The starting design was an antibody Fv modeled against a bacterial bifunctional adenosylcobinamide kinase/adenosylcobinamide-phosphate guanylyltransferase. All structures and binding outcomes here were computed, not measured.

Target sequence: MVLVTGGCASGKRTFARGLGYEDADVADAVLDECRAICHVEKLVACFEGSMEELAGKLADKELVICREMGCGPVPARADDRELREKVGRLNAALAARATCVVRMVCGIPCVIKGQL

Starting design, numbered sequentially along each chain: VH: QVQLQESGPGLVKPSETLSLTCTVSGGSISSKYQFWGWIRQPPGKGLEWIGSIQDGGFKYYNPSLKSRVTISVDTSKNQFSLKMNSMTAADTAVYYCARLEVVRVPGPDPTNTLYLDYWGQGTLVTVSS VL: QSALTQPPSVSGAPGQRVAISCTGSSANVGLSGAVHWYQQLPRTAPKLLIYGNNKRPSGVPDRFSGSQSGTSASLVITGLQPEDEADYFCQSEEYVFTLIVFGTGTKVTVL

Predicted structure:
Amino acid sequence: MVLVTGGCASGKRTFARGLGYEDADVADAVLDECRAICHVEKLVACFEGSMEELAGKLADKELVICREMGCGPVPARADDRELREKVGRLNAALAARATCVVRMVCGIPCVIKGQL
Amino acid sequence: QVQLQESGPGLVKPSETLSLTCTVSGGSISSKYQFWGWIRQPPGKGLEWIGSIQDGGFKYYNPSLKSRVTISVDTSKNQFSLKMNSMTAADTAVYYCARLEVVRVPGPDPTNTLYLDYWGQGTLVTVSS
Amino acid sequence: QSALTQPPSVSGAPGQRVAISCTGSSANVGLSGAVHWYQQLPRTAPKLLIYGNNKRPSGVPDRFSGSQSGTSASLVITGLQPEDEADYFCQSEEYVFTLIVFGTGTKVTVL
């Protein structure tokens, strides 16, 4: 499993297309039979288990794209702070399972674990 | 062919909890990735989505109802259920269960959306004191 | 949170064409993706009519067609039949899979 992370508009989807994942290969915030999935941070709000359990359900994907949410201002709402913390835990759990982790910064891919 | 049938009480007193069950036949409730949902319609009015569940522990609720709604699954009975607390007269409606499916629409980014391909016949729930 | 806006009613004579609009807002991202349509005959459950903007499930006549552009969608019924007298609802999502939103509904009357 390859994990692609980054902030909003960091180039994650363009990078996935460059790896050969066409739009039809990538499910958007839904767990299905597609070999790749994006916006998995949106699954955090609807999942009733731990972030480790969610990462386990995503482990069979070839490619997982997840937003980083830890670099902005602290949210005012408690629900939004909890979501930010859970997404951080999800990214950590995914990264631990991934054979390769790519962090997108300003459209530039930075391999931070393994190799492409 | 998949068929859905709602069951439960037709009358609920104010402040009490509604409990409805949807029985699925001609298919399995535990089909991988399958979505199931609840919708309601007050008499003579429009449709309101209550919530949905996807196989694997994912639950989605209408924010206006979320605080008092729980959807659950019983795989041994091939059923899913709706509980809605603190019922009022405004909750009088026909309640439908449905199967939801995903469709992908071409665009600049991948877009999946859910639609309701099979509906139950509906059950009227009246809240009366 | 808001419903999708539809005209309350439209009418036509048998054989005529009617169109039903479904209008979202800039906050309603579902209309940038796909719109689905349901027919509800009197005293019955809704039935899927159109999905994914313009796809007809098996058994739906080709006189029903759908389209989407911008924040609006349209259902067109050509060759209007007496049995088409029903309520019609559009449906989309404001956010991916977390907020299913129905239209306000349109009653079609066959004159």
């Amino acid at each position: 499993m390859v994990l692609v992370t980054g902030g909003c508009a960091s180039g994650k989807r363009t990078f996935a297309r460059g790896l050969g994942y066409e739009d039809a290969d990538v499910a958007d915030a839904v767990l299905d039979e597609c070999r790749a999935i994006c916006h998995v941070e949106k699954l955090v709000a609807c999942f009733e288990g731990s972030m480790e359990e969610l990462a386990g359900k995503l482990a069979d994907k070839e490619l997982v794209i997840c937003r980083e949410m830890g670099c902005g201002p602290v949210p005012a709402r408690a629900d939004d702070r909890e979501l930010r913390e859970k997404v951080g835990r999800l990214n950590a759990a995914l990264a631990a399972r991934a054979t390769c982790v790519v962090r997108m910064v300003c459209g530039i891919p930075c391999v931070i674990k393994g190799q492409l | 062919q998949v068929q859905l049938q709602e069951s439960g009480p037709g009358l609920v007193k104010p402040s009490e909890t509604l409990s409805l069950t949807c029985t699925v036949s001609g298919g399995s409730i535990s089909s991988k990735y399958q979505f199931w949902g609840w919708i309601r319609q007050p008499p003579g009015k429009g449709l309101e989505w209550i919530g949905s569940i996807q196989d694997g522990g994912f639950k989605y609720y209408n924010p206006s109802l979320k605080s008092r709604v729980t959807i659950s699954v019983d795989t041994s009975k091939n059923q899913f259920s709706l509980k809605m607390n603190s019922m009022t007269a405004a909750d009088t409606a026909v309640y439908y269960c449905a199967r939801l499916e995903v469709v992908r629409v071409p665009g600049p980014d991948p877009t999946n959306t859910l639609y309701l391909d099979y509906w139950g016949q509906g059950t009227l729930v009246t809240v009366s004191s | 949170q808001s419903a999708l806006t539809q005209p309350p009613s439209v009418s036509g004579a048998p054989g005529q064409r009617v169109a039903i609009s479904c209008t979202g807002s800039s906050a309603n991202v579902g209309l940038s993706g796909a719109v689905h349509w349901y027919q509800q005959l009197p005293r019955t459950a809704p039935k899927l009519l159109i999905y994914g903007n313009n796809k007809r499930p098996s058994g739906v006549p080709d006189r029903f067609s759908g389209s989407q552009s911008g924040t609006s969608a349209s259902l067109v019924i050509t060759g209007l039949q007496p049995e088409d007298e029903a309520d019609y609802f559009c449906q989309s999502e404001e956010y991916v899979f977390t907020l299913i939103v129905f239209g306000t509904g349109t009653k079609v009357t066959v004159l």

In VH CDR-H2, Phe58 lay against target Leu31, Leu43, Cys46, Phe47, Leu54 and Lys57. Its neighbors Gly57 and Lys59 made backbone hydrogen bonds with target Glu48 and Cys46, respectively. VH Lys59 also formed a salt bridge with Glu48, and VH Tyr60 touched Cys46.

Along target residues 26 to 33, VH Tyr33 covered Leu31, Asp32 and Glu33, while VH Phe35 and VL Phe97 met Val30. VH Gln54, Arg104 and Asn112 hydrogen-bonded to the backbone of target Leu31, Val26 and Asp28, respectively. Each mutant was built on the best design so far and compared with it.

The first mutant combined VH Pro110Glu and Asn112His, and computed binding fell sharply. The pose shifted, and His112 rested on target Ala27, Asp28 and Val30 without asparagine's hydrogen bond. Pro110 had grazed Asp28, whereas Glu110 found no steady partner. Losing the bond or adding negative charge near an acidic stretch could each have hurt.

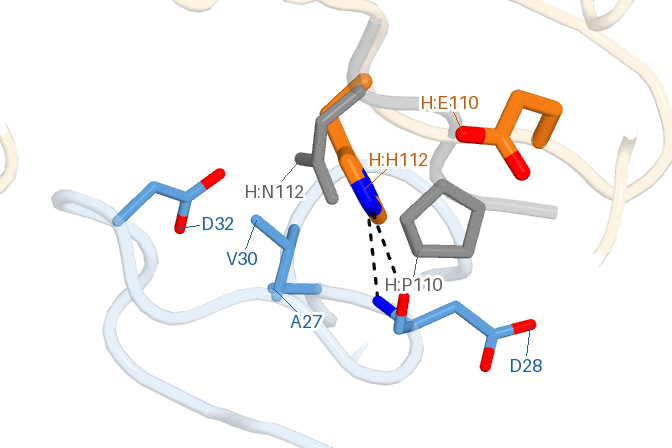
VH Asn112His and Pro110Glu near target Ala27, Asp28, Val30 and Asp32, with old side chains in gray (laid onto the new pose), new ones in orange and target residues in blue. The close-ups each come from a single predicted structure, whose polar contacts are dashed; a bond that most other predictions lack is treated as absent in the text.

At the same positions, VH Pro110Asp with Asn112Ile also sent computed binding far down. The complex could not be modeled reliably, so the new contacts were unknown. An isoleucine side chain, however, cannot hydrogen-bond as asparagine does.

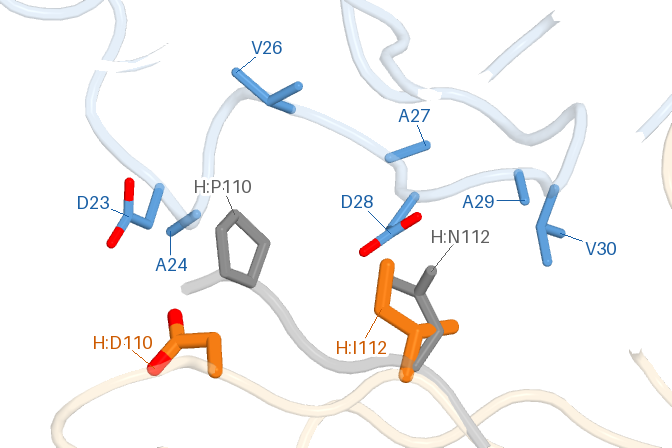
VH Asn112Ile and Pro110Asp with target Asp23, Val26, Asp28 and Val30.

VH Tyr33Phe with Arg104Gln brought a large drop in computed binding. Again no trustworthy pose emerged. The pair removed a hydroxyl and a positive charge from residues facing an acidic part of the target, but their effects could not be separated.

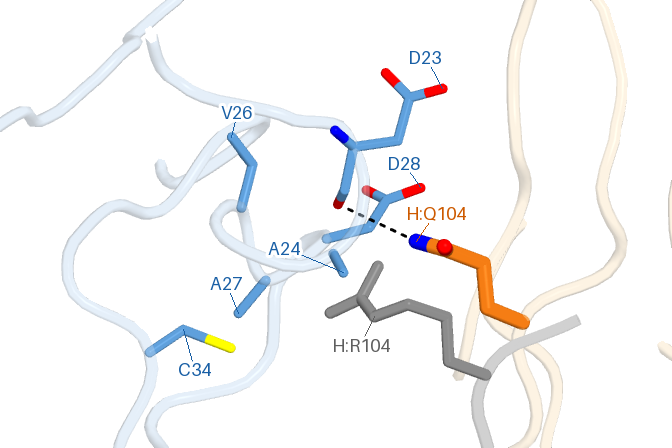
VH Arg104Gln with target Asp23, Val26, Ala27 and Asp28.

With VH Tyr33Ile and Tyr60Met, computed binding stayed about level. In a shifted pose, Ile33 gave up target residues 31 to 33 and only brushed Val30, while Met60 scarcely reached Cys46. VH Gln54 lost its hydrogen bond, but new ones from VH Arg104 and Asn112 to target Asp23 and Asp28 may have compensated. The starting design was retained.

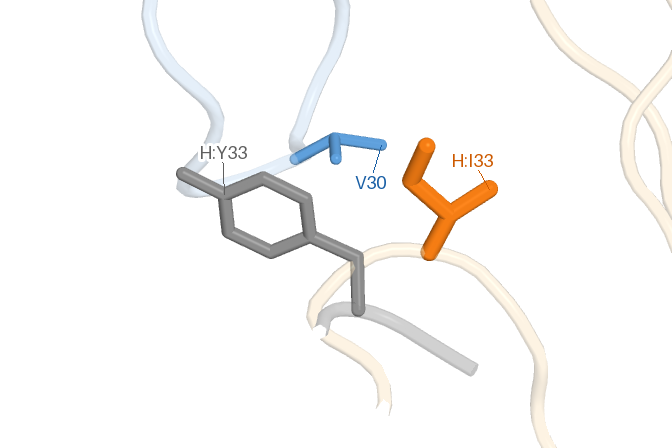
VH Tyr33Ile beside target Val30, with the old binder laid onto the new pose.

Next came VH Arg104Leu with Gly107Arg, and computed binding went down. Leu104 touched target Ala24 but could not replace arginine's hydrogen bond to Val26, and VH Asn112 lost its bond to Asp28. Where Gly107 had skimmed target Asp23, Arg107 made no lasting contact, so a nearby positive charge was apparently no substitute.

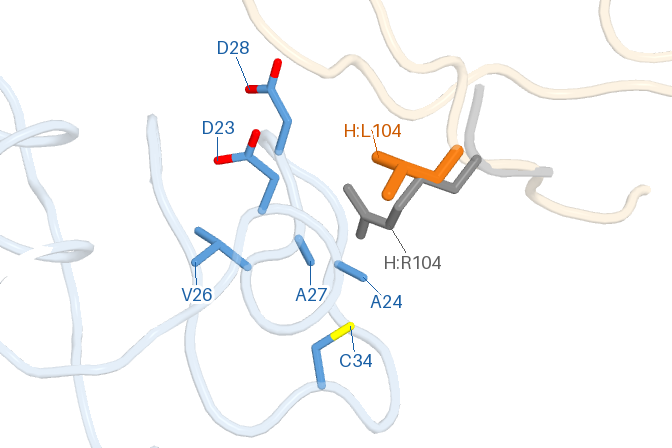
VH Arg104Leu with target Ala24, Val26, Ala27 and Asp28.

Pairing VH Phe35Leu with Val102Tyr lowered computed binding steeply. Leu35 let go of target Val30, while Tyr102 pressed against Val30 and Asp32, where valine had only grazed Val30. The lost ring at 35 or the added bulk at 102 might have been responsible.

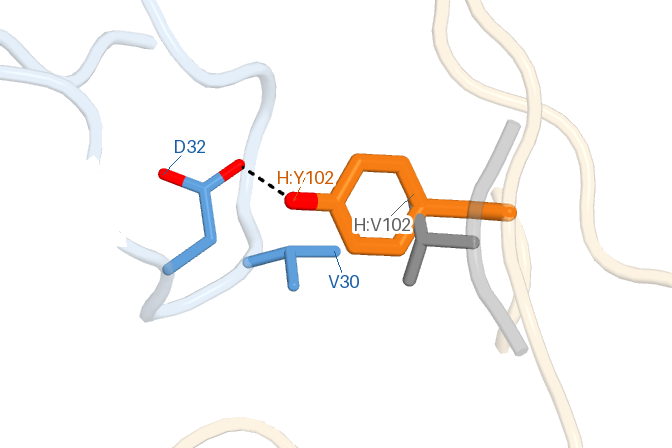
VH Val102Tyr against target Val30 and Asp32.

VH Arg104Ser together with VL Phe97Tyr left computed binding much lower. Ser104 held no steady contact, and the antibody adopted a different pose. Tyr97 moved from target Ala29 and Val30 to Asp79, Asp80 and Leu83, hydrogen-bonding with the aspartates. These new bonds evidently did not repay the loss of the original arrangement.

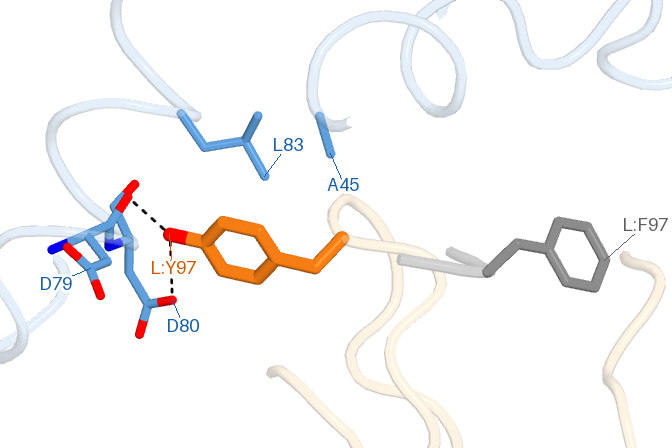
VL Phe97Tyr near target Asp79, Asp80 and Leu83, with the old binder laid onto the new pose.

For VH Gly56Phe with Phe58Ile, computed binding decreased. Gly56 had lightly touched target Phe47 and Lys57, but Phe56 settled on nothing. Ile58 kept only Phe47 and Lys57 from phenylalanine's broad patch. As the pose shifted, VH Lys59 lost its salt bridge and switched its backbone bond from target Cys46 to Glu48, replacing that of VH Gly57. Isoleucine probably filled the patch too poorly to hold the loop in register.

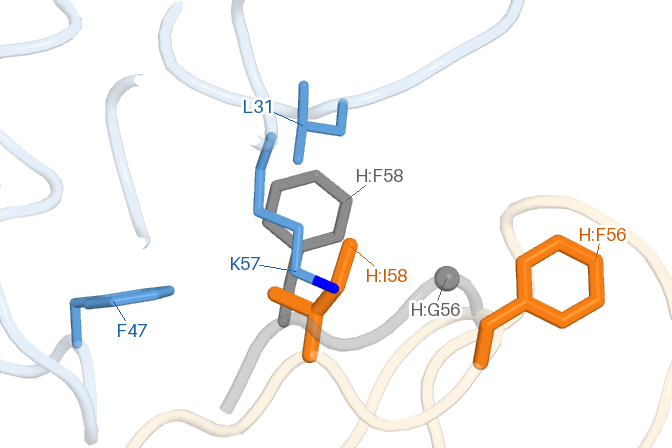
VH Phe58Ile and Gly56Phe near target Leu31, Phe47 and Lys57, with the old binder laid onto the new pose.

VH Phe58Tyr with Pro108Lys likewise reduced computed binding. Tyr58 retained only target Leu31 and Lys57, and CDR-H2 slipped in the same way, despite a new backbone hydrogen bond between VH Lys108 and target Arg17. The repeated slip suggested that this largely nonpolar patch suited phenylalanine's shape and had little use for a hydroxyl.

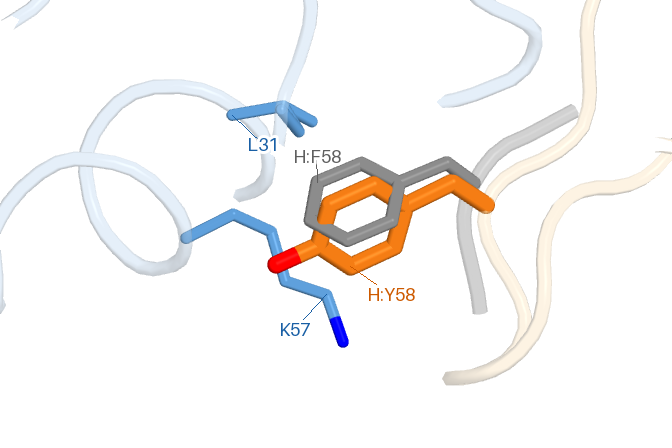
VH Phe58Tyr with target Leu31 and Lys57, with the old binder laid onto the new pose.

When VH Gly57Val was combined with Pro106Ser, computed binding went up. Val57 preserved the backbone bond to target Glu48 and added packing against Phe47 and Lys57, while position 106 had no steady contact before or after. Extra nonpolar contact beside an intact anchor was the likelier explanation, although serine could have altered the CDR-H3 loop. Both mutations were carried forward.

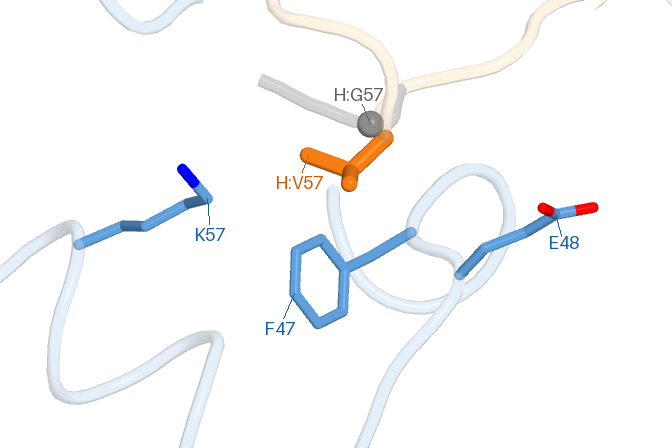
VH Gly57Val with target Phe47, Glu48 and Lys57.

On that background, VL Val29Ala with Phe97Tyr raised computed binding. Position 29 lacked steady target contact either way, Tyr97 gave up phenylalanine's contact with target Val30, and VH Asn112 gained packing on Asp28. These contacts did not readily explain the gain. They did accompany an outcome opposite to that of the earlier Phe97Tyr mutant, which had lacked VH Arg104. This became the best design so far.

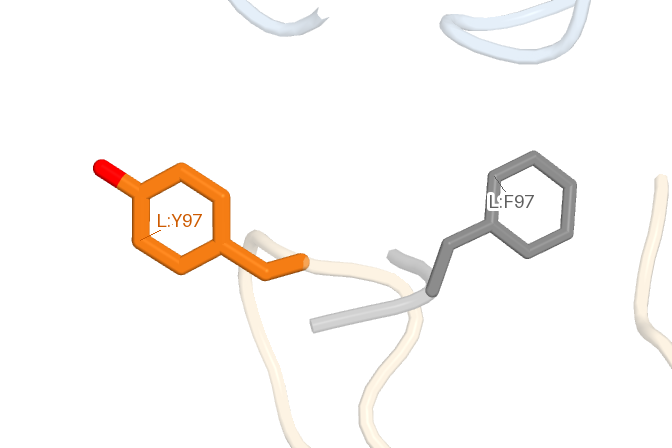
VL Phe97Tyr, with the old binder laid onto the new pose and no target residue close enough to draw.

VH Asn112Tyr with VL Ile100Gln moved computed binding down. Tyr112 still touched target Asp28 but hydrogen-bonded to the backbone of Val26 instead, and VL position 100 stayed out of steady contact. VH Arg104 lost a salt bridge it had by then formed with target Asp32, perhaps because the larger ring disturbed the loop.

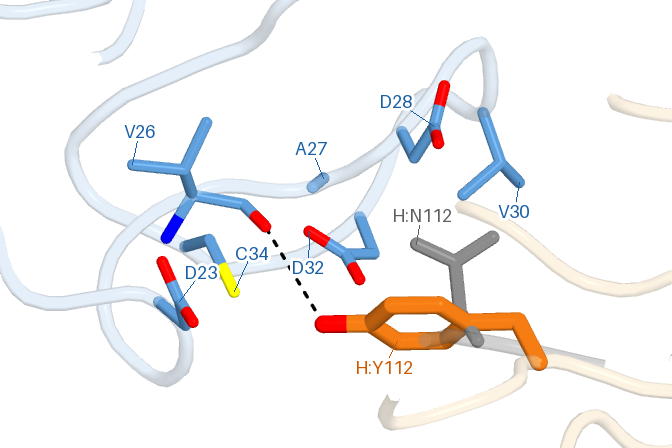
VH Asn112Tyr among target Val26, Ala27, Asp28 and Asp32.

Combining VH Phe35Leu with Asn112Tyr also gave a decline in computed binding. This time Leu35 stayed on target Val30. Tyr112 lay on Ala27 and Asp28 and hydrogen-bonded to Asp32, but the Asp28 backbone bond and the VH Arg104 salt bridge were gone. New polar contacts, including a salt bridge from VH Asp55 to target Lys57, appeared insufficient to compensate.

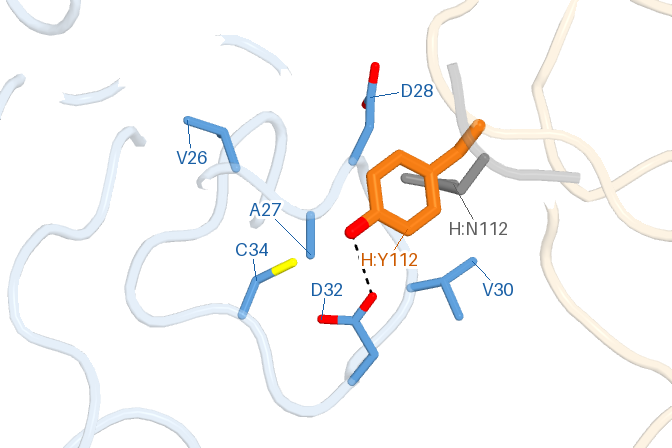
VH Asn112Tyr with target Ala27, Asp28 and Asp32.

With VH Asn112Tyr and Thr113Val, computed binding dropped. Tyr112 spread over target Ala27, Val30 and Asp32, while position 113 made no steady contact as either residue. All the Tyr112 mutants had lost the bond to the Asp28 backbone, which pointed to a shared cause, although tyrosine was never tested alone.

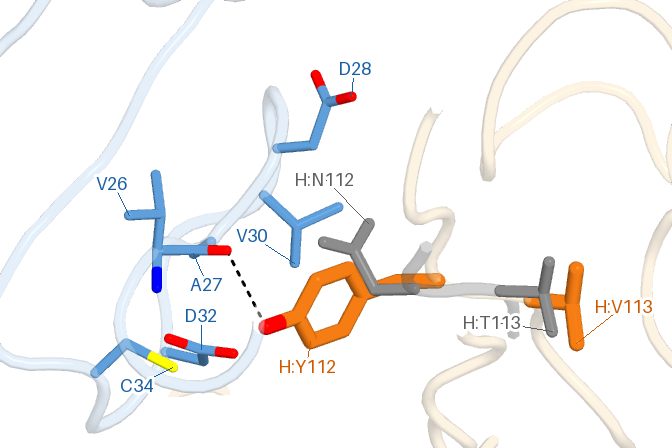
VH Asn112Tyr and Thr113Val near target Ala27, Asp28, Val30 and Asp32.

The best design overall carried VH Gly57Val and Pro106Ser with VL Val29Ala and Phe97Tyr. Its computed binding was far above that of the start, and its interface was modeled with confidence.

Final design: VH: QVQLQESGPGLVKPSETLSLTCTVSGGSISSKYQFWGWIRQPPGKGLEWIGSIQDGVFKYYNPSLKSRVTISVDTSKNQFSLKMNSMTAADTAVYYCARLEVVRVSGPDPTNTLYLDYWGQGTLVTVSS VL: QSALTQPPSVSGAPGQRVAISCTGSSANAGLSGAVHWYQQLPRTAPKLLIYGNNKRPSGVPDRFSGSQSGTSASLVITGLQPEDEADYFCQSEEYVYTLIVFGTGTKVTVL

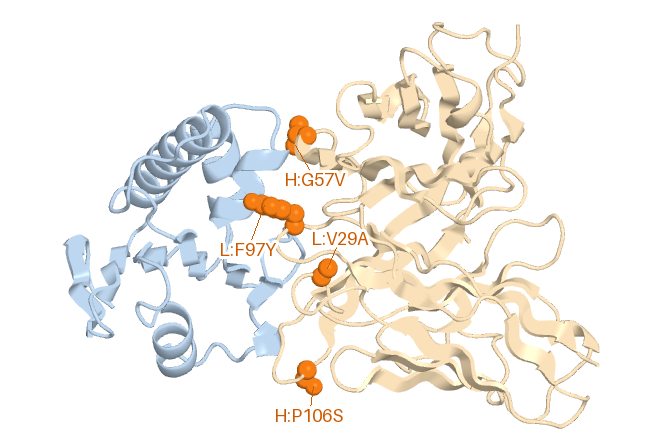
The whole final complex, with the target in pale blue, the binder in pale orange and the mutated side chains as orange spheres.

For this target, the predictions favored a CDR-H2 anchor: phenylalanine at VH 58 on the patch around target Leu31, Leu43 and Phe47, a compact nonpolar valine at VH 57, and lysine at VH 59 pairing with Glu48, with the backbone bonds to Cys46 and Glu48 intact. Along target residues 24 to 34, they favored arginine at VH 104 reaching Asp32 and a small polar asparagine at VH 112 holding the Asp28 backbone. The final model also kept VH Tyr33 and Phe35 on this stretch, the VH Gln54 bond to target Leu31, and a salt bridge from VH Lys32 to target Asp60.

The predictions disfavored mutants that replaced VH Phe58, Arg104, Asn112 or Phe35, or put an acid at VH 110, though each change was seen only alongside another. Adding packing while preserving the existing hydrogen bonds fared better than trading those bonds for new contacts.